# A nanobody against the β-sheet face of ribosomal protein bS6

The binder covers a face of the β-sheet of small ribosomal subunit protein bS6 from Clostridia, together with an adjoining loop. This surface combines aliphatic and aromatic side chains with several charged ones. The binder is a nanobody (VHH) that meets it with all three complementarity-determining regions (CDRs).

Target sequence: MNKYELAMILSPVLDEEGRVEEVAKIQATLERFGAKIEKVDDWGKRKLAYEIKKVNEGFYSFTAFEAPADAPAEIESRMRIMENVLRYLIIRKEA

Starting nanobody: QVQLQESGGGLVQAGGSLRLSCAASGRTSNTYVMGWFRQAPGKEREFVATVLWVFGLAVYADFVKGRFTLSRDNAKNMVYLQMNSLKPEDTAVYYCGASKGIYEQADPVSFDYWGQGTQVTVSS

Predicted starting complex, target first:
């Protein structure tokens, strides 16, 4: 099990219910690939430093988790095709 | 492995402007967040502004209220803090920090590297 951090930006067009549903879907994806979620920090809507897909704001969320070494690649393959995920980044933390 | 050097501090009248610079050198490929913190005498180091490189996410402390602008030059590994409409309560030593993580960008304990600091003094 390795320690990871996920940063993501969700589409600003999501309403509150849509955002809650999208976050839940992403958390389920993490858990599906063996992640143990340790902490979630929701920063809300923030202005972007530059445009992403013609928008200049988005919902920012950060997740600390532990997972098997092969989980990040699987998680990334799923998140890459999620329409409401504008950006994501998973990093591995040094032990 | 990462060295940070701040510059641009000094004495300025209330309402004035300063531009702080932070040069990063060494093994910077694994530093994902850089930013500015400040520390007034007798106080804890507090968050001012940070940026997550990959997203271009710049986050500012509430007290900034649009007065400060964080920018970067990726080619030169430089981070800048343009400070406008300065107030006496902005007086502090300003530190450049860098983190190998992306979580809790506003928390100084999450930062792995620090510069020496540059003094900003706002009079009046």
């Amino acid at each position: 099990m390795n320690k990871y951090e996920l940063a993501m930006i969700l589409s600003p067009v999501l309403d509150e219910e849509g955002r809650v549903e999208e976050v839940a879907k992403i958390q389920a994806t993490l858990e599906r690939f063996g992640a143990k979620i340790e902490k979630v920090d929701d920063w809300g809507k923030r202005k972007l430093a530059y445009e992403i897909k013609k928008v200049n704001e988005g919902f920012y969320s950060f997740t600390a988790f532990e997972a098997p070494a092969d989980a990040p690649a699987e998680i990334e393959s799923r998140m890459r095709i999620m329409e409401n995920v504008l950006r994501y980044l998973i990093i591995r933390k040094e032990a | 492995q990462v060295q940070l050097q701040e510059s641009g501090g000094g004495l300025v009248q209330a309402g004035g402007s300063l531009r702080l610079s932070c040069a990063a050198s060494g093994r910077t490929s694994n530093t994902y967040v850089m930013g500015w913190f400040r520390q007034a005498p007798g106080k804890e180091r507090e968050f001012v502004a940070t940026v997550l490189w990959v997203f271009g996410l710049a986050v500012y402390a509430d007290f900034v209220k649009g007065r400060f602008t964080l920018s970067r030059d990726n080619a030169k590994n430089m981070v800048y803090l343009q400070m406008n409409s300065l107030k006496p309560e902005d007086t502090a030593v300003y530190y450049c920090g860098a983190s190998k993580g992306i979580y809790e960008q506003a928390d100084p304990v999450s930062f792995d590297y620090w510069g020496q600091g540059t003094q900003v003094t706002v009079s009046s």

All structures and binding outcomes described here are computed predictions, not experimental measurements. Residues are numbered sequentially along each chain rather than by an antibody scheme.

In the starting design, Tyr32 of CDR1 rests against target Ile91. In CDR2, Val54 touches target Leu89, Phe55 lies across the strands bearing target Ala7 and Tyr88, and Leu57 and Val59 meet target Tyr60 and Trp43, respectively. CDR3 residues Ile102 to Gln105 cover a region that includes target Glu5, Lys39, Asp41 and Phe62. This design is the first running best.

## CDR1 and CDR2 on the hydrophobic strands

Between p.Tyr32Met and the running best, the advantage in predicted binding goes to the running best. Binder Tyr32 lays its ring against target Ile91, whereas the methionine variant cannot be placed reliably on the target. Methionine is hydrophobic but flexible, and it may be a poor substitute for a flat, rigid ring.

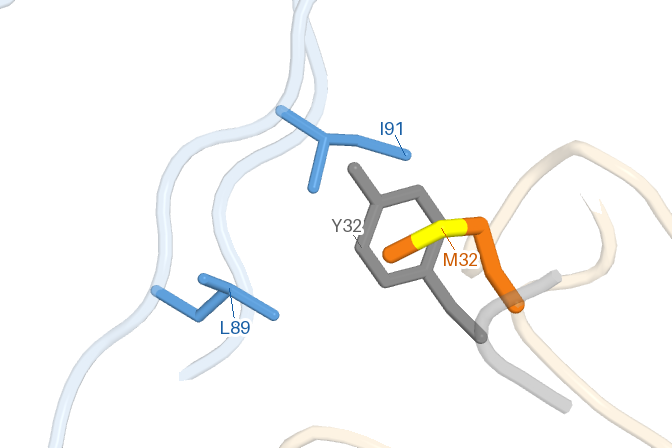
The site of p.Tyr32Met, with the old side chain in gray, the new one in orange, and target Leu89 and Ile91 in blue. In every panel, a dashed line is a polar contact in that particular model; the description keeps to bonds found in a majority of the models.

When the binder is modified through p.Tyr32Leu, its predicted affinity falls. Again no dependable pose emerges to show what replaces the contact with target Ile91. Together with methionine, leucine suggests that hydrophobicity alone is insufficient here and that the shape or hydroxyl of tyrosine matters.

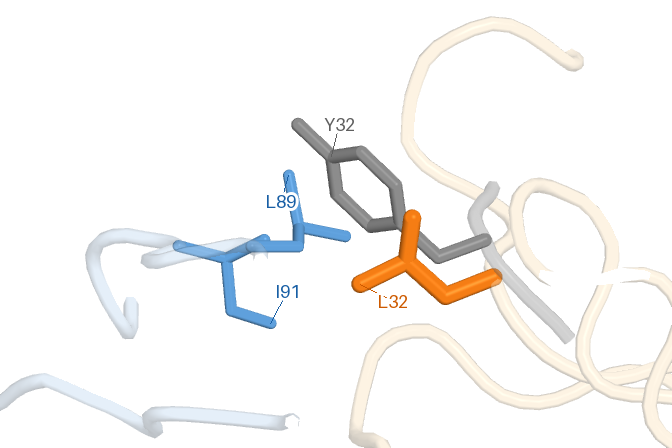
The mutation p.Tyr32Leu beside target Leu89 and Ile91.

Computed affinity after p.Phe55Asp stands below that of the running best. Binder Phe55 nestles against target Ala7, Met8, Ile9, Arg87, Tyr88 and Leu89, and shares a backbone hydrogen bond with target Tyr50. The aspartate variant has no well-defined binding mode. A short, charged side chain probably covers little of this largely nonpolar patch and is costly to strip of water, even with an arginine nearby.

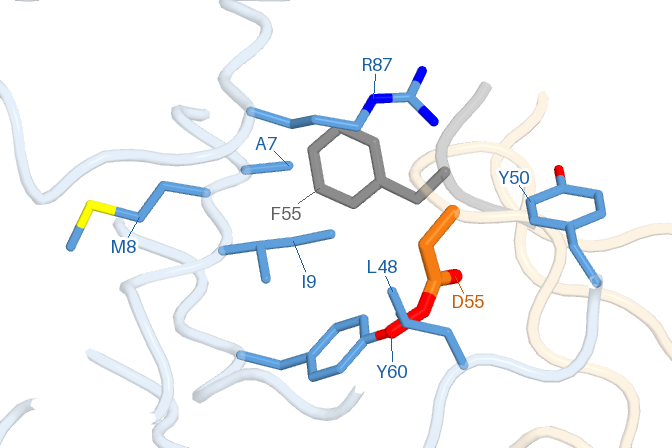
The mutation p.Phe55Asp among target Ala7, Met8, Ile9, Tyr50, Tyr60 and Arg87.

## CDR3 near target Lys39 and Trp43

Set against the running best, p.Glu104Ile has the advantage in predicted binding. Binder Glu104 forms a salt bridge with target Lys39; isoleucine instead leans on target Trp43 and makes a backbone hydrogen bond with target Tyr60. Elsewhere, binder Tyr32 reaches target Leu89, and binder Trp53 and Gly56 gain backbone hydrogen bonds with target Tyr50. Binder Tyr103 loses its backbone bond with target Glu5, and binder Gln105 leaves target Trp43.

Nonpolar contact with an indole ring may be worth more than a salt bridge that competes with water, although the wider adjustments could also contribute. The mutation is carried forward in the new running best.

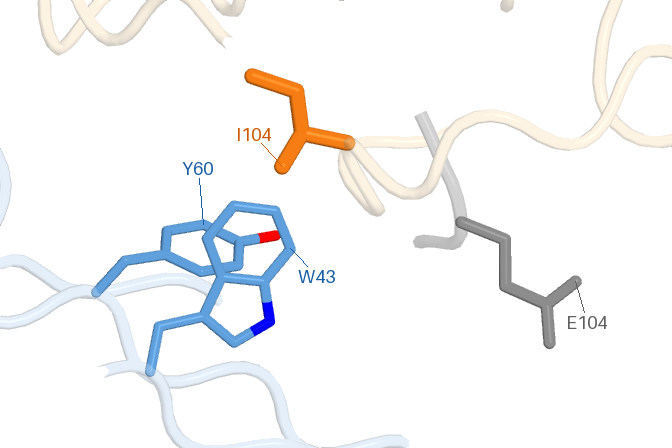
The mutation p.Glu104Ile with target Trp43 and Tyr60, the previous binder superposed on the variant's pose.

With p.Tyr103Arg, the binder's modelled affinity holds steady. Binder Tyr103 lies against target Lys39, Asp41 and Phe62 and hydrogen-bonds to the aspartate. Arginine still touches the lysine and phenylalanine and forms a salt bridge with the aspartate, but it brings its positive charge close to that of the lysine. The backbone bonds of binder Trp53 and Gly56 with target Tyr50 also disappear. Gains and losses appear to cancel, and tyrosine is retained.

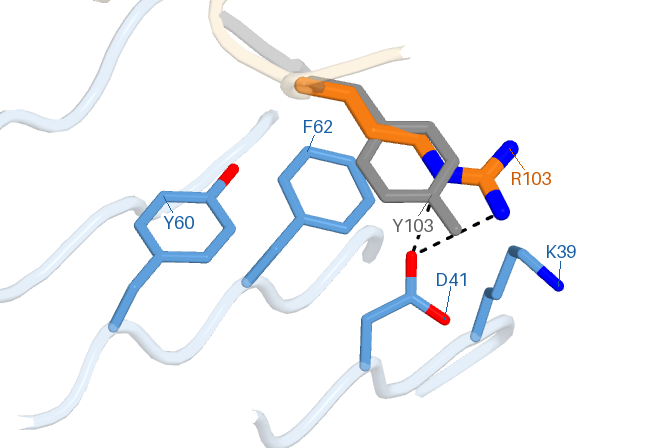
The mutation p.Tyr103Arg facing target Lys39, Asp41, Tyr60 and Phe62.

## The CDR2 contact around target Ile9

Predicted affinity after p.Phe55Tyr stands far below that of the running best. Binder Phe55 occupies the patch around target Ile9 and Leu89, where it now also touches target Tyr60. The variant adopts a different pose, with its tyrosine against target Glu21 and Ala24. Since the only addition is a hydroxyl, the original site probably lacks either room or a partner for a polar group, a reading consistent with the aspartate result.

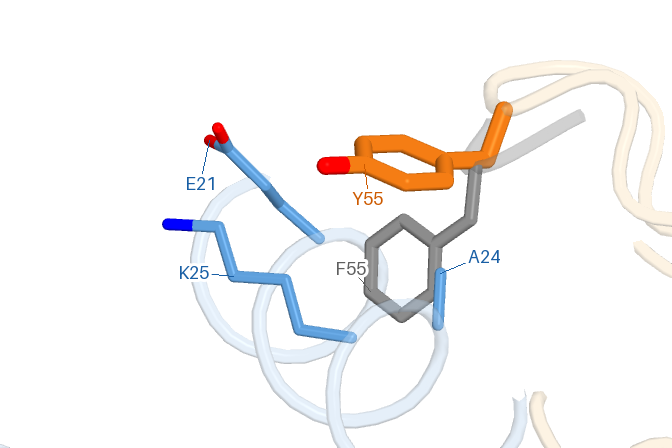
The mutation p.Phe55Tyr with target Glu21, Ala24 and Lys25, the previous binder superposed on the variant's pose.

## CDR3 across the sheet

The comparison of p.Gln105Ser with the running best is a tie in predicted binding. Neither glutamine nor serine holds a persistent contact with the target in this background, which plausibly explains why shortening the side chain matters so little. Glutamine stays.

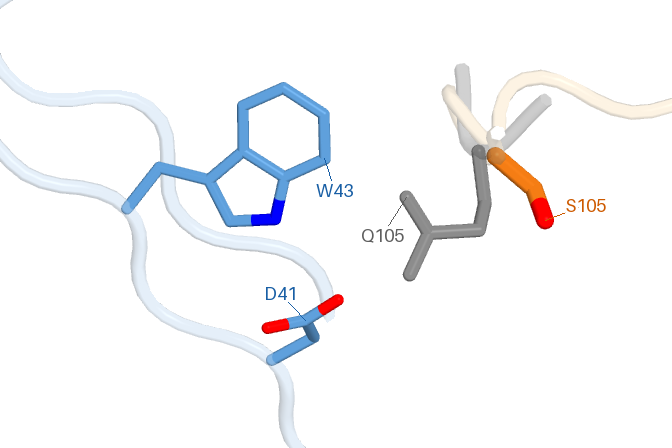
The mutation p.Gln105Ser shown with target Asp41 and Trp43.

When p.Tyr103Trp is introduced, computed affinity falls. Tryptophan keeps the contacts of tyrosine with target Lys39, Asp41 and Phe62, including a hydrogen bond to the aspartate, and extends to target Glu5, Thr63 and Ala64. These contacts do not explain the loss, although the larger ring may fit less comfortably.

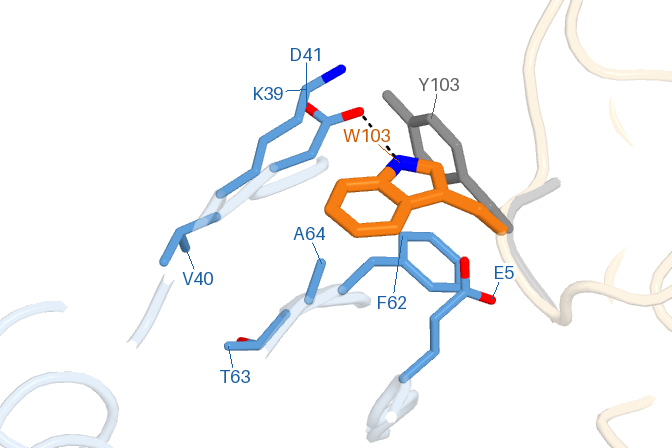
The mutation p.Tyr103Trp among target Glu5, Lys39, Asp41, Phe62, Thr63 and Ala64.

Expected affinity after p.Gly101Val lies far below that of the running best. Binder Gly101 only grazes target Glu5, Ile91 and Lys93, and the valine variant yields no trustworthy pose. A β-branched side chain may crowd this spot or disfavor the backbone conformation that the loop needs.

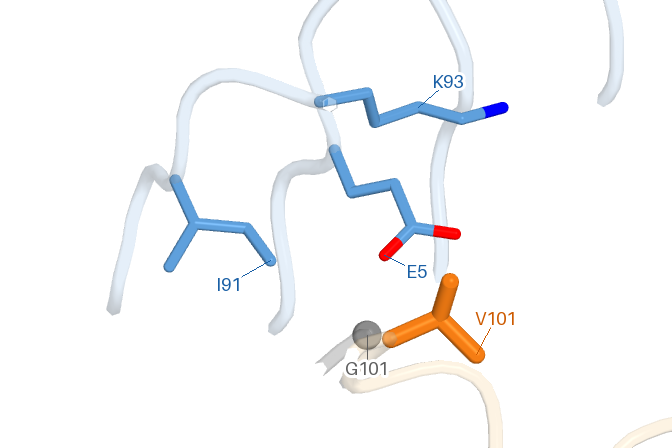
The mutation p.Gly101Val near target Glu5, Ile91 and Lys93.

Between p.Tyr103Phe and the running best, modelled binding favors the running best. Phenylalanine retains the neighbors of tyrosine and adds target Glu5, Thr63 and Ala64, but it has no hydroxyl to bond with target Asp41. Binder Leu52 gains contact with target Phe62, while binder Ile102 loses its backbone bond with target Tyr60 and its contact with target Leu89. A polar link to the aspartate seems useful, though tryptophan indicates that it is not sufficient.

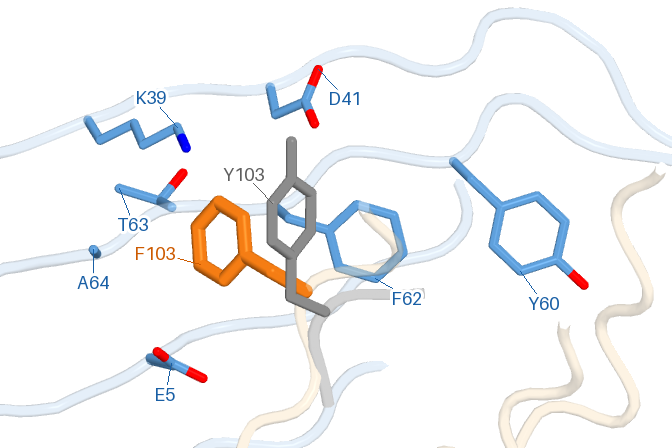
The mutation p.Tyr103Phe with target Glu5, Lys39, Asp41, Tyr60 and Phe62.

## The surface around target Leu89 and Ile91

Modifying the binder through p.Ile102Tyr makes its predicted affinity fall steeply. Binder Ile102 fits against target Glu5, Leu6, Ala7, Leu89 and Ile91, with backbone hydrogen bonds to target Glu5 and Tyr60. No convincing placement is found for the tyrosine variant. Its long, flat side chain is probably ill matched to a site that suits a compact aliphatic group.

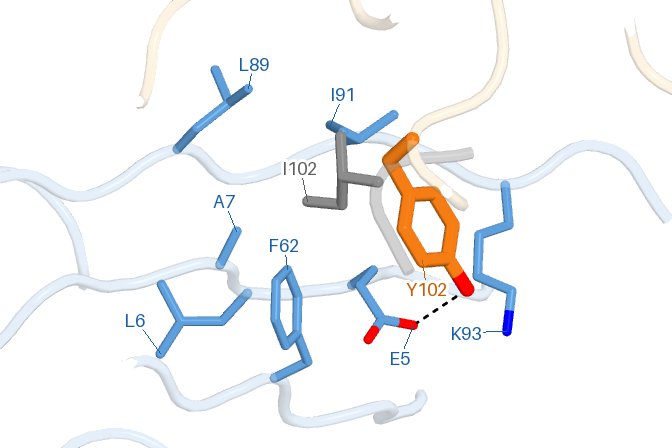
The mutation p.Ile102Tyr among target Glu5, Leu6, Ala7, Phe62, Leu89 and Ile91.

Computed affinity after p.Tyr32Trp stands far below that of the running best. Binder Tyr32 contacts target Leu89 and Ile91, whereas the pose of the tryptophan variant is uncertain. Aromatic character alone appears not to suffice, and the results with methionine, leucine and tryptophan together suggest a preference for the particular dimensions of tyrosine.

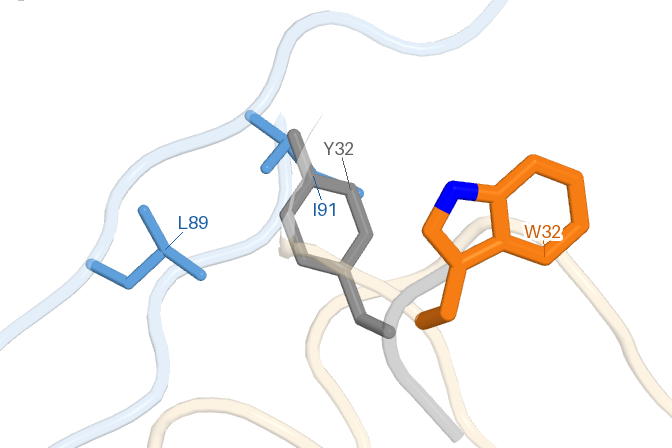
The mutation p.Tyr32Trp with target Leu89 and Ile91, the variant superposed on the earlier design's pose.

## CDR3 beside target Glu5 and Lys93

Set against the running best, p.Gly101Ser has a large advantage in predicted binding. Where glycine merely brushes the surface, serine hydrogen-bonds to target Glu5, and neighboring binder Lys100 gains a backbone hydrogen bond with target Lys93. Unlike valine, serine is unbranched and offers a donor to the carboxylate, so it probably adds a polar contact without crowding. The mutation joins p.Glu104Ile in the running best.

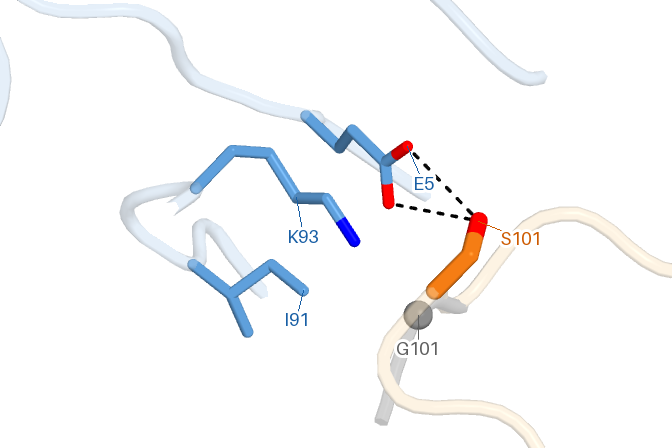
The mutation p.Gly101Ser near target Glu5, Ile91 and Lys93.

With p.Ser101Tyr, the binder's modelled affinity drops sharply. Tyrosine lies against target Glu5, Ile91 and Lys93 but does not reproduce the hydrogen bond from serine to the glutamate. Binder Lys100 trades its backbone bond with target Lys93 for a salt bridge with target Glu94, and binder Ile102 and Ile104 lose their backbone bonds with target Tyr60. The ring seems to push the loop out of alignment.

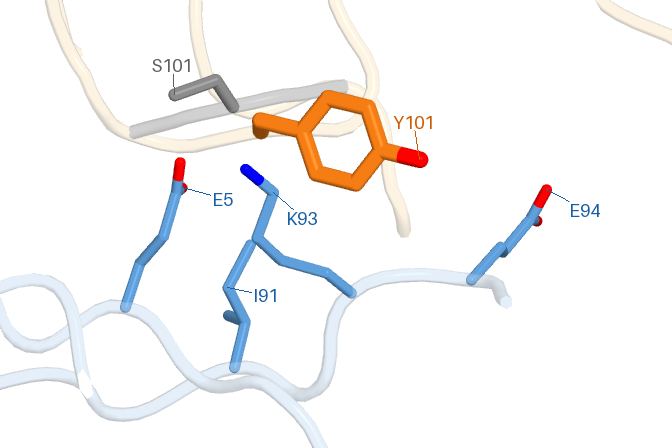
The mutation p.Ser101Tyr beside target Glu5, Ile91, Lys93 and Glu94.

Predicted affinity after p.Lys100Arg stands level with that of the running best. Both residues make a backbone hydrogen bond with target Lys93 and both carry a positive charge, so the exchange apparently alters little at the interface. Lysine is kept.

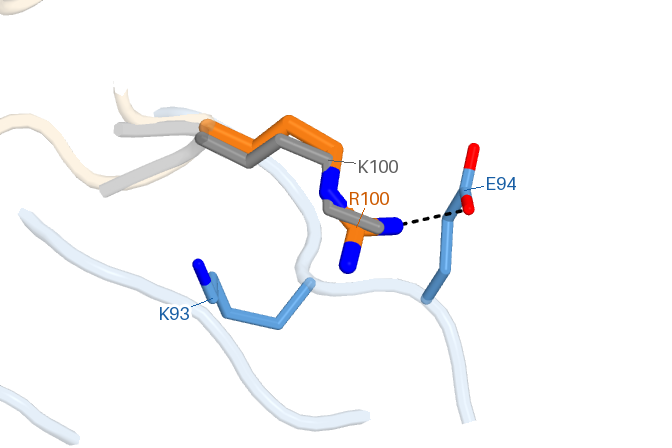
The mutation p.Lys100Arg with target Lys93 and Glu94.

Between p.Ile102Arg and the running best, computed binding strongly favors the running best. The arginine variant cannot be positioned with confidence. It would bring a long, charged side chain to where isoleucine meets target Ala7, Leu89 and Ile91, and any attraction to target Glu5 presumably fails to offset that mismatch.

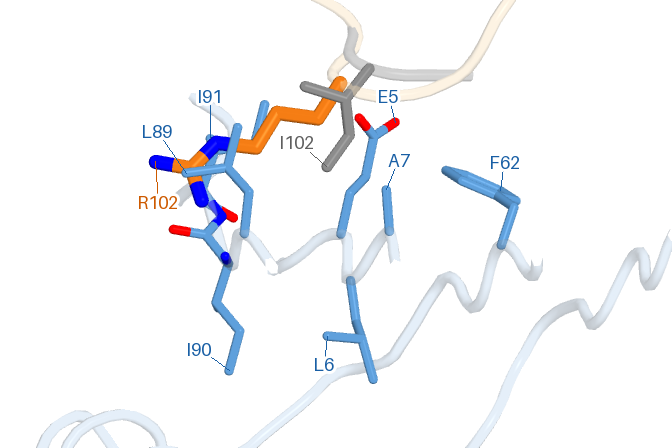
The mutation p.Ile102Arg with target Glu5, Ala7, Leu89 and Ile91, the variant superposed on the earlier design's pose.

When the binder receives p.Ser101Leu, its expected affinity falls a long way. Leucine touches target Glu5 and Lys93, but its side chain cannot donate the hydrogen bond that serine does. Binder Lys100 again exchanges its backbone bond with target Lys93 for a salt bridge with target Glu94, and binder Ile104 loses its bond with target Tyr60. As with valine and tyrosine, excess bulk is a likely cause.

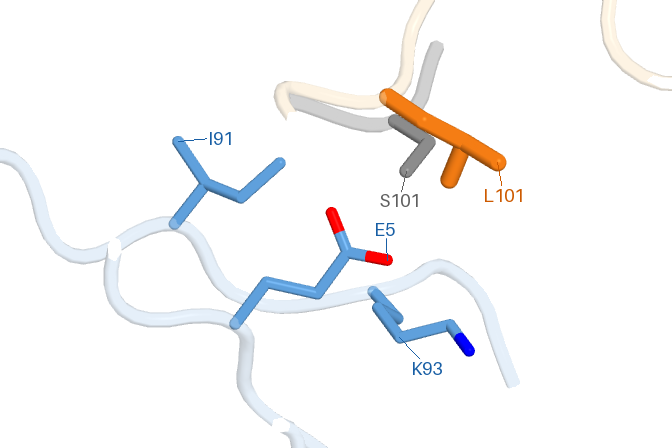
The mutation p.Ser101Leu beside target Glu5, Ile91 and Lys93.

## CDR3 around target Phe62

Modelled affinity after p.Tyr103Ser stands below that of the running best. Serine keeps only the contact with target Phe62, giving up target Lys39 and Asp41 along with the hydrogen bond to the latter. Its hydroxyl presumably sits too near the backbone to reach the aspartate as tyrosine and arginine do.

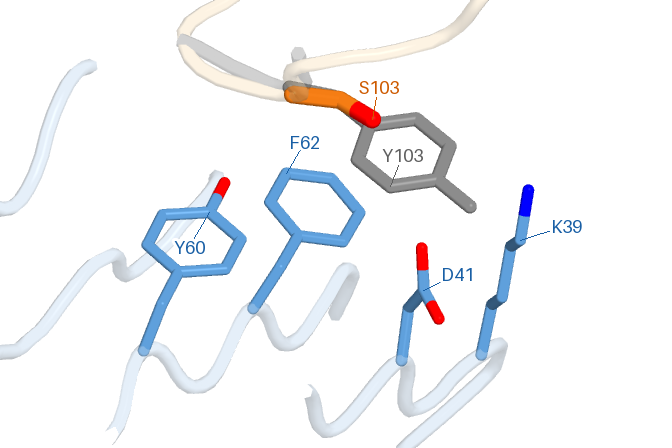
The mutation p.Tyr103Ser facing target Lys39, Asp41, Tyr60 and Phe62.

Set against the running best, p.Ile102Phe is at a large disadvantage in predicted binding. Phenylalanine preserves the backbone bonds and most of the neighbors of isoleucine, losing target Leu6 and gaining target Phe62. Elsewhere, binder Leu52 picks up target Tyr60, but binder Tyr32 parts from target Leu89, binder Phe55 parts from target Tyr88, and binder Ile104 loses its backbone bond with target Tyr60. With losses in all three CDRs, the ring may act as a wedge, which would fit the results for the similarly large tyrosine and arginine.

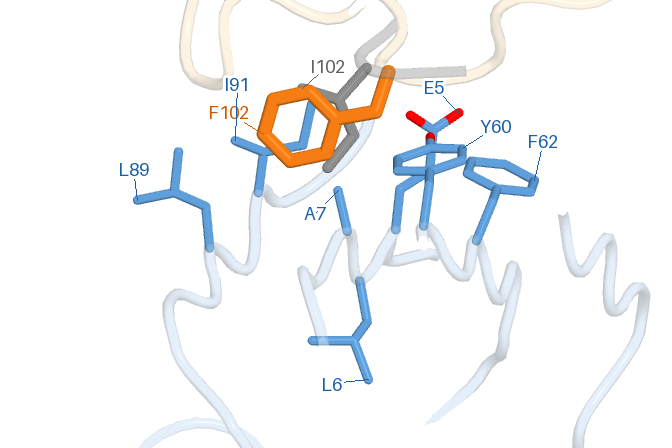
The mutation p.Ile102Phe among target Glu5, Leu6, Ala7, Tyr60, Phe62, Leu89 and Ile91.

## The interface as a whole

The best design overall is p.Gly101Ser + p.Glu104Ile. It is predicted to bind far better than the starting nanobody, with moderate confidence in the modelled interface.

Final nanobody: QVQLQESGGGLVQAGGSLRLSCAASGRTSNTYVMGWFRQAPGKEREFVATVLWVFGLAVYADFVKGRFTLSRDNAKNMVYLQMNSLKPEDTAVYYCGASKSIYIQADPVSFDYWGQGTQVTVSS

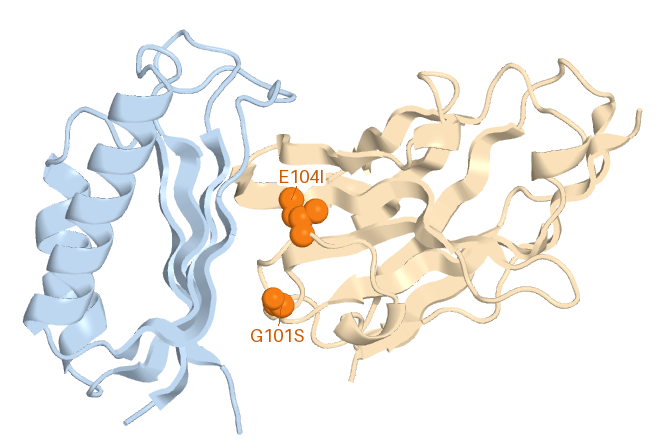
The final complex, with the target in pale blue, the binder in pale orange, and the side chains from p.Gly101Ser + p.Glu104Ile as orange spheres.

The predictions favor a binder that covers the hydrophobic strands with closely fitted side chains. These are a nonpolar phenyl ring at binder position 55 over target Ala7 to Ile9 and Arg87 to Leu89, a compact isoleucine at 102 against target Ala7, Leu89 and Ile91, and a tyrosine at 32 on the last two of these. At binder position 104, isoleucine against target Trp43 is preferred to glutamate paired with target Lys39.

The favored polar contacts depend on reach. A small donor, serine, suits binder position 101 beside target Glu5, while tyrosine or arginine at 103 spans the distance to target Asp41. Backbone hydrogen bonds complete the modelled interface, linking CDR2 with target Ala49, Tyr50 and Arg87, and CDR3 with target Glu5, Tyr60 and Lys93. Binder positions 100 and 105 each tolerate the one mild mutation tried.

The predictions argue against bulky side chains at binder positions 101 and 102, polar groups at 55, aliphatic or larger replacements at 32, and residues at 103 that either enlarge the ring or lose the polar link to target Asp41. On this surface, they favor a close fit that preserves the CDR3 hydrogen bonds over a bigger side chain that simply touches more of the target.